The target was a HIT family protein from Bacillales, one of the histidine triad proteins known for binding nucleotides. The site consisted mostly of loops plus a short helix near the N-terminus, with hydrophobic side chains lying among polar and charged ones.

Target sequence: MTSCVFCKIVEGSLPSEKIYEDEHVVAFMNIMPVTKGHVLLIPKNHRENIYDMTEEEASNLFAVAPKIANILKEEFNPAGMNLLQNNGSHADQSVFHFHLHFIPRFDETDGYSSNWNPKVEEFTQDRIKEIAVQIRNRFGQE

The starting design was a helical minibinder of 66 residues: NSPEERARLEAAAIIHLAIALYFGMDFEEAFELMDEEEVEYALEFLEENGLETAEEVIEEAKKRLR

Structure prediction before any mutation:
Amino acid sequence: MTSCVFCKIVEGSLPSEKIYEDEHVVAFMNIMPVTKGHVLLIPKNHRENIYDMTEEEASNLFAVAPKIANILKEEFNPAGMNLLQNNGSHADQSVFHFHLHFIPRFDETDGYSSNWNPKVEEFTQDRIKEIAVQIRNRFGQE
Amino acid sequence: NSPEERARLEAAAIIHLAIALYFGMDFEEAFELMDEEEVEYALEFLEENGLETAEEVIEEAKKRLR
Repeated sequence: MTSCVFCKIVEGSLPSEKIYEDEHVVAFMNIMPVTKGHVLLIPKNHRENIYDMTEEEASNLFAVAPKIANILKEEFNPAGMNLLQNNGSHADQSVFHFHLHFIPRFDETDGYSSNWNPKVEEFTQDRIKEIAVQIRNRFGQE
Repeated sequence: NSPEERARLEAAAIIHLAIALYFGMDFEEAFELMDEEEVEYALEFLEENGLETAEEVIEEAKKRLR
């Protein structure tokens, strides 16, 4: 593990405002938040993204996620919350250590928005059915 | 290093520096926490972007977090 910022936060050699920690995961404040209460939850083991996470690590991480989300809800009473996890540079991953964003949402002035452009003409009902078959067949090749 | 690998290393160094500065370290203290390769990328970043202050570095690093 060469130069991982989040590993250094886990070790304590780089400072952070930790808000939760157990044997498997740590959560800390994003210092460049897009909204009030923007939290990051990460595994202690270095896994670059979803493709590297083990089933056990993912389970341990997501067992904690509702607890954090409910604390943020109770403390700040946001209008909603986005949970965001990016995998790969093209999907805006900038730190290559798995991290789950908690982004409480308040109003139109939030520093976060999602931009959706549904491609309904390209992805017809028949095309979606074909893609679903391809995906289902991959599970059958285990 | 491939261009993609170099971009990842540069981003890591910039974010490391920004975190250290955010928590009150000066540049010398921040560099002491970085390995030699990270320092090289951080120095190149500062030079290429004309950055001299903690505030400038932190503001520029925001462009890397997405």

Every structure and binding verdict here came from computation, not measurement. In the starting model, the binder's first helix lay across target V5, K8, L14, P15 and I31, while its C-terminal end reached target M32, D92 and S94. Each step mutated the incumbent, meaning the best design so far.

Step 1 was L65F, and the call was that predicted binding went up. In the binder's C-terminal loop, leucine had rested on target M32, whereas phenylalanine lay against target S94. Binder I15 also lost touch with target V5. The larger ring may have fitted this loop surface better, though the contacts gave no clear reason. L65F was carried forward.

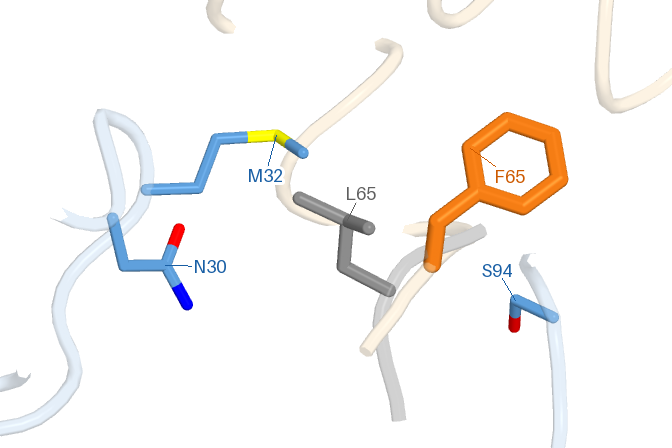
L65F beside target N30, M32 and S94, with the old side chain gray, the new one orange and target residues blue. Here and below, any dashes link polar atoms that lie close in one sampled model; a bond that most other predictions lack is treated as absent in the text.

After F23E in step 2, the modelled interface was plausibly far less stable. Binder F23, on the first helix, had covered target P15, S16, E17 and I31, and with glutamate the binder could not be placed reliably. Losing the ring and putting a negative charge near target E17 probably both hurt. F23 stayed.

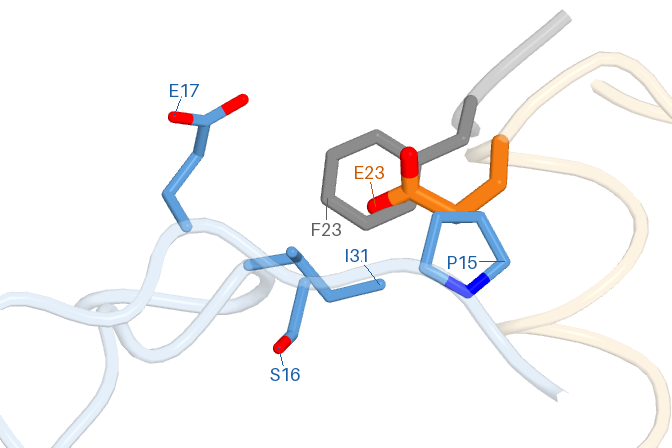
F23E with target P15, S16, E17 and I31.

When step 3 introduced A20Y into the first helix, predicted binding declined. Alanine had only grazed target L14. Tyrosine reached target V5, K8 and L14 and hydrogen-bonded to the S3 backbone, but the binder shifted. Despite gains elsewhere, binder H16 lost its hold on target K8 and L14, suggesting that the ring displaced a neighbour to make room. The mutation was dropped.

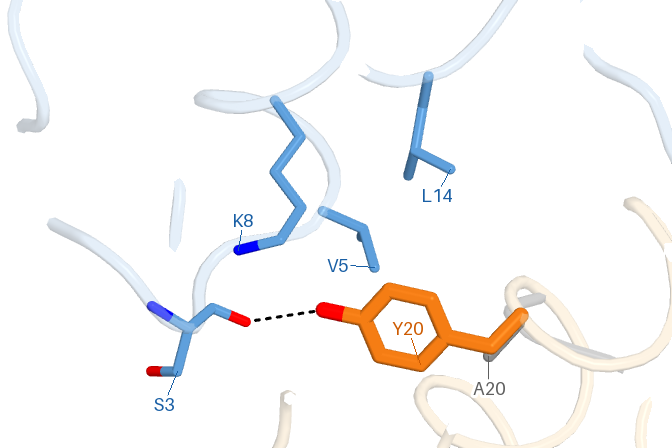
A20Y near target S3, V5, K8 and L14, with the old binder laid onto the new pose.

For R66K in step 4, the prediction was flat. The binder's last residue still lay against target D92, now with a salt bridge, and binder I15 regained target V5. An ion pair at a chain end may earn little because water competes for both charges. The incumbent kept arginine.

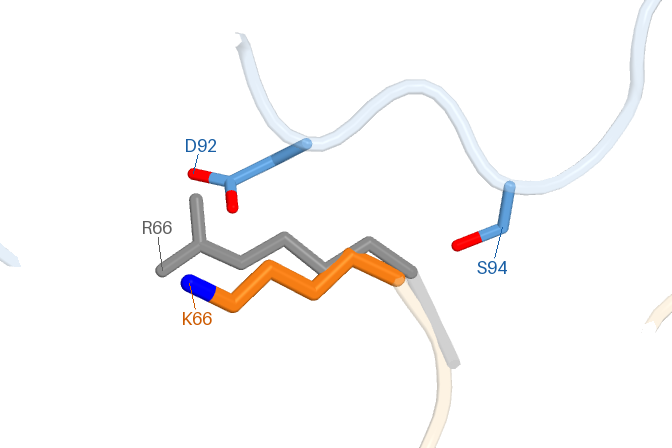
R66K beside target D92 and S94.

Step 5, F23I, left an interface predicted to be much less stable. Isoleucine touched target L14 instead of the P15, S16, E17 and I31 patch. The binder moved, and among other changes its M25 came away from target P15. Hydrophobicity alone was apparently insufficient, since a short, branched chain cannot cover what a flat ring does. F23 again stayed.

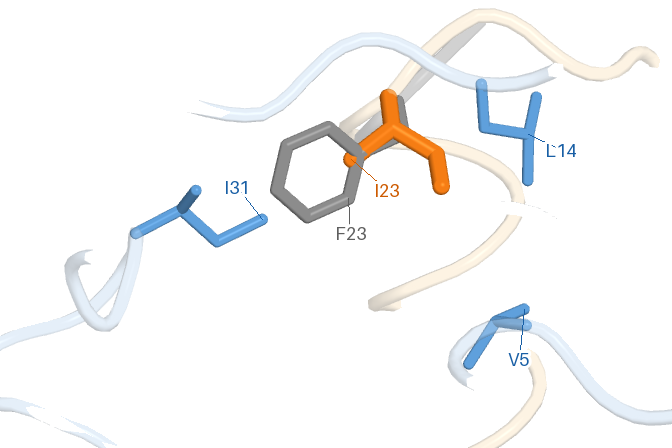
F23I near target V5, L14 and I31, with the old binder superimposed on the new pose.

When I15M and H16M entered the first helix in step 6, computed binding improved. Binder residue 15 exchanged target V95 for V5 and M32. Binder residue 16 gave up its hydrogen bond to target K8 but still touched V5, K8 and L14, adding S3 and C4. Binder E38 gained a hydrogen bond to target S3, while binder F65 left target S94. Flexible methionines plausibly moulded to this uneven surface, though neither could be credited alone. Both were kept.

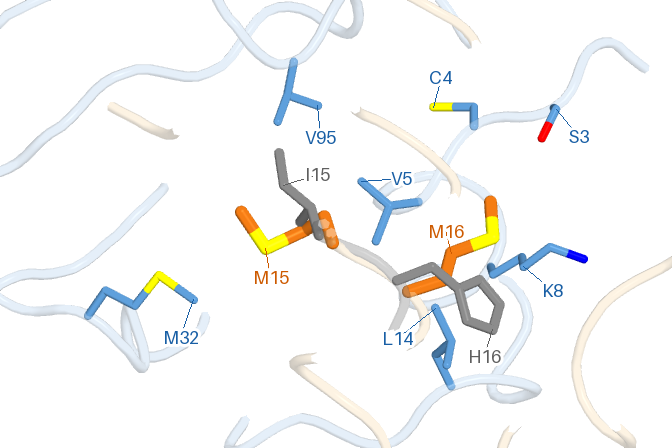
I15M and H16M among target S3, C4, V5, K8, L14, M32 and V95.

Step 7 tried M15R with M16A, and the call was lower predicted binding. Arginine lay along target V5 and V95 and hydrogen-bonded to S94, but alanine scarcely reached the surface binder M16 had covered. Binder E38 and R66 each lost a hydrogen bond too. The cost could have come from missing bulk, a charge beside valines, or both. The methionines remained.

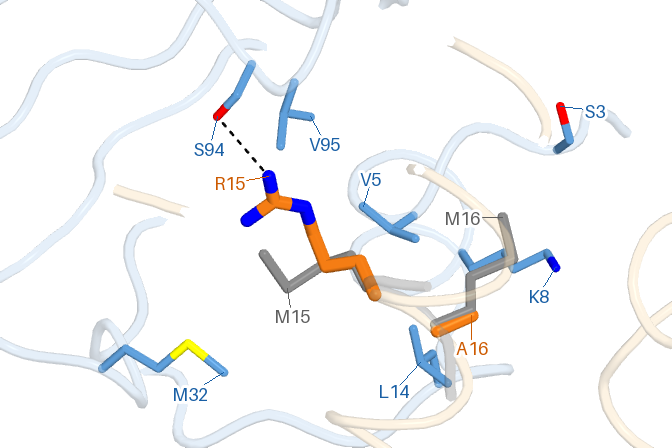
M15R and M16A with target V5, L14, S94 and V95.

With I14L and E38D in step 8, the modelled interface was plausibly as stable as before. Binder residue 14, on the first helix, made no lasting target contact in either form. On the third helix, the shorter aspartate kept the hydrogen bond to target S3 but lost the salt bridge to K8, hinting that this bridge was dispensable. Neither mutation was adopted.

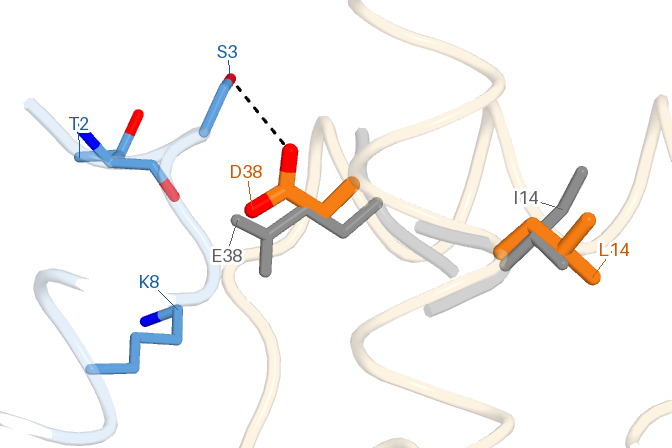
I14L and E38D with target T2, S3 and K8.

When step 9 brought in I19L and F23H, predicted binding fell sharply. Leucine, on the first helix, kept target I31 and added I9 and L14. Histidine held target P15 and S16 but lost E17 and I31. Earlier results made the smaller, more polar ring the likelier cause, although leucine was not tested separately. The pair was discarded.

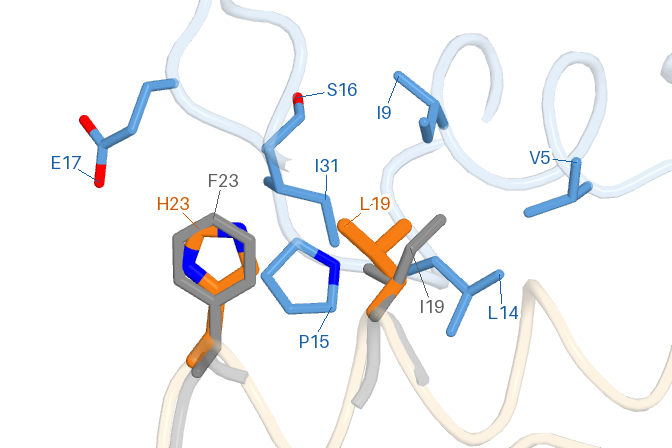
I19L and F23H against target I9, L14, P15, S16, E17 and I31.

The call for step 10, R8M with Y22L, was that computed binding went down. Both sat on the first helix. Methionine still leaned on target F96 but could not replace arginine's salt bridge to E48, while leucine touched target I31 as tyrosine had. The lost charge pair offered one explanation and the lost ring another. The incumbent stood.

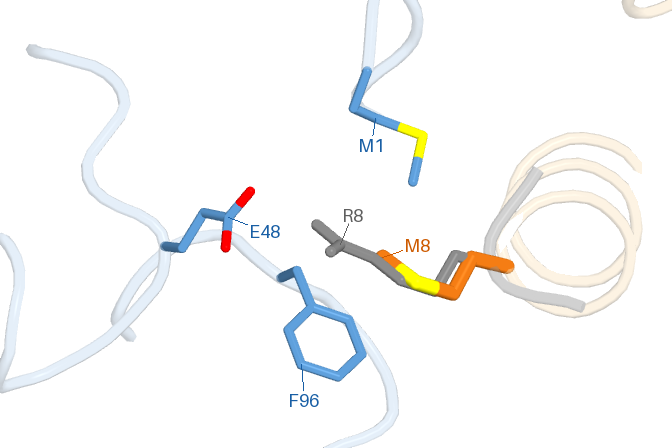
R8M near target M1, E48 and F96.

After R64Y in step 11, the interface was predicted to be more stable. At the end of the binder's fourth helix, arginine had only brushed target S94, whereas the tyrosine residue made a backbone hydrogen bond to it. The new side chain may have helped indirectly, by settling the helix end against that loop. R64Y joined the incumbent.

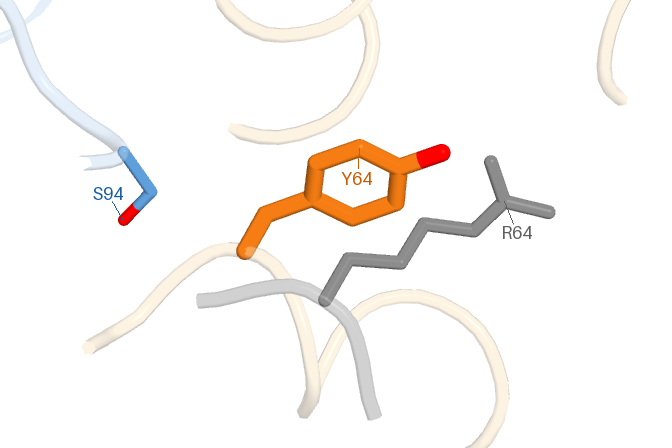
R64Y beside target S94.

When F23Y was introduced in step 12, predicted binding held steady. Tyrosine preserved the contacts with target P15, S16, E17 and I31 and added a hydrogen bond to the E17 backbone. The six-membered ring seemed to do the work, with the new bond perhaps just repaying the cost of stripping water from the hydroxyl. Phenylalanine was retained.

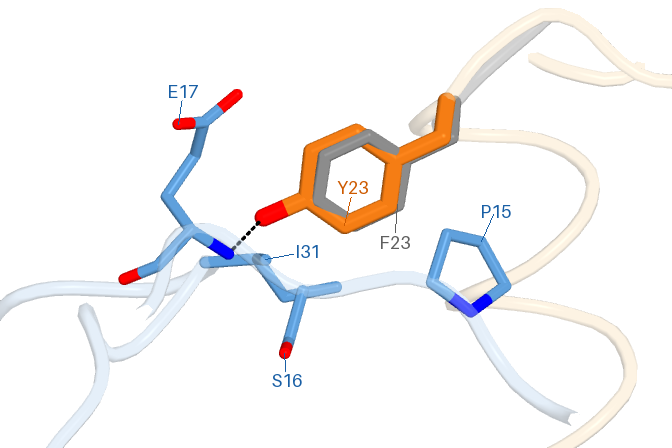
F23Y against target P15, S16, E17 and I31.

Step 13 paired F65I with R66H in the binder's tail, and the computed call was flat. Isoleucine kept target M32 but lost I31. Histidine stayed on target D92 without the salt bridge, and the backbone hydrogen bond moved from target S94 to H99. Binder A61 gained target M32, while binder M15 and Y64 lost target V95 and S94 respectively. These changes may have cancelled out, and neither mutation was kept.

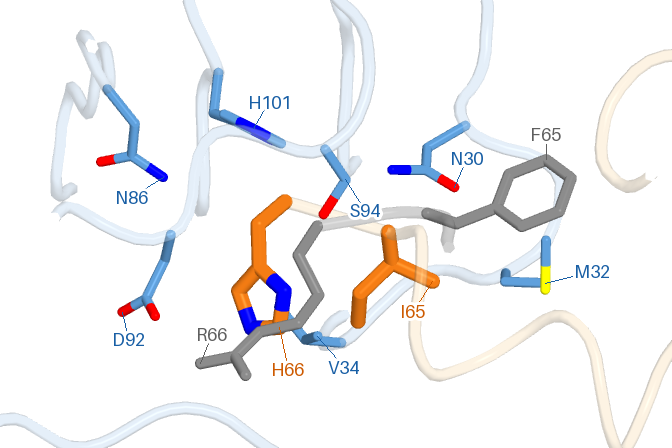
F65I and R66H near target M32, N86, D92, S94 and H101.

Following R8T and F65L in step 14, the modelled interface was plausibly less stable. Threonine touched target M1 and F96 but offered no charge for E48. Leucine held target M32 without reaching I31, and binder M15 lost target V95. The pair both removed a salt bridge and undid an earlier gain, so either could have mattered. It was set aside.

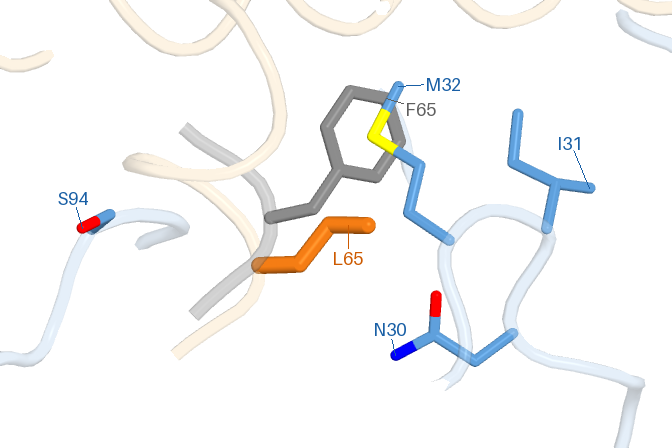
F65L with target N30, I31, M32 and S94.

When step 15 introduced L33D and I58W, expected binding dropped steeply. Binder residue 33, on the second helix, kept its backbone hydrogen bond to target K8, and tryptophan on the fourth helix touched target I31 as well as M32. These contacts did not explain the loss. The new charge or bulk might have disturbed the binder's own packing. Both were rejected.

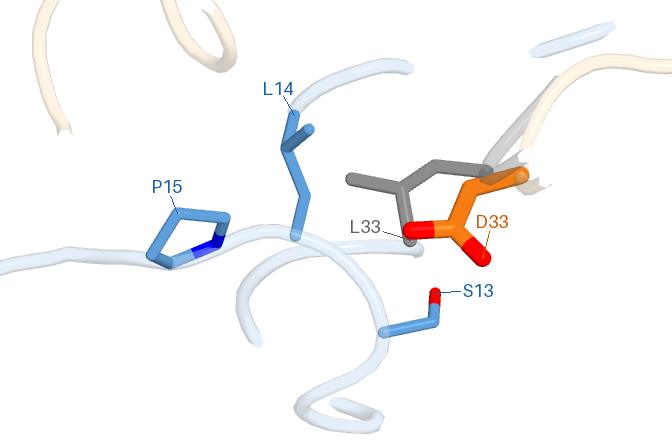
L33D near target S13, L14 and P15.

For I19Q with E38R in step 16, the call was that predicted binding went far down. Glutamine hydrogen-bonded to the target P15 backbone but placed a polar amide among target I9, L14 and I31. Arginine still touched target S3, but lost the hydrogen bond to it and the salt bridge to K8. Burying the amide or bringing like charges together could each have been costly. The incumbent was unchanged.

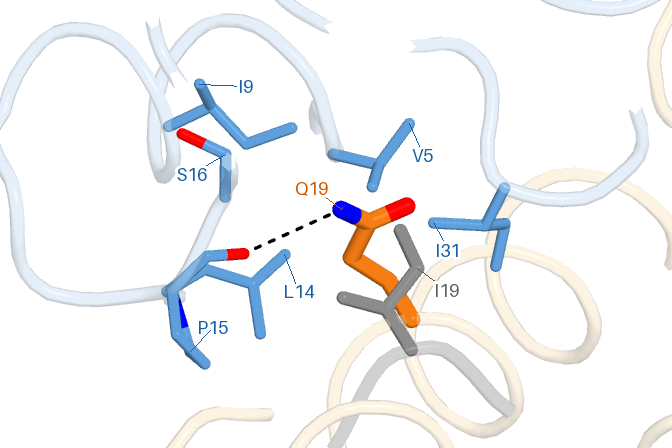
I19Q among target V5, I9, L14, P15, S16 and I31.

The best design was therefore the one from step 11, carrying I15M, H16M, R64Y and L65F: NSPEERARLEAAAIMMLAIALYFGMDFEEAFELMDEEEVEYALEFLEENGLETAEEVIEEAKKYFR

Its interface was modelled with confidence, and its predicted binding was far better than that of the starting design.

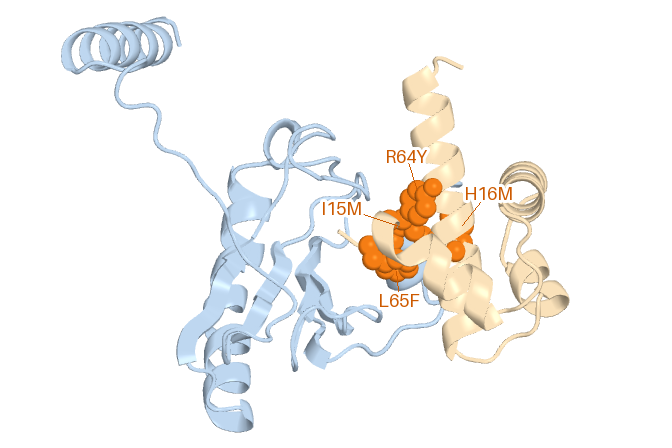
The final complex, with the target pale blue, the binder pale orange and the side chains that differ from the start as orange spheres.

For this target, the predictions favored a hydrophobic face on the binder's first helix. The clearest preference was phenylalanine or tyrosine at binder position 23, covering target P15, S16, E17 and I31. Methionines at binder positions 15 and 16 were favored as a pair, over target V5, V95 and the surface from S3 to K8. Near the binder's C-terminus, tyrosine at 64 beside target S94 and phenylalanine at 65 on target I31 and M32 each helped, while position 66 tolerated substitution. Evidence from paired mutations, which is less certain, supported keeping binder R8 opposite target E48, binder I19 and Y22 on target I31, and an acidic residue at binder position 38 near target S3.

The predictions disfavored glutamate or isoleucine at binder position 23 and a bulky ring at 20. They also went against combinations that put histidine at 23, shrank 16, removed the charge at 8, made 19 polar while reversing the charge at 38, or joined aspartate at 33 to tryptophan at 58. Extra hydrogen bonds and salt bridges often brought no predicted gain, so the models favored preserving the close nonpolar fit before adding polar contacts around it.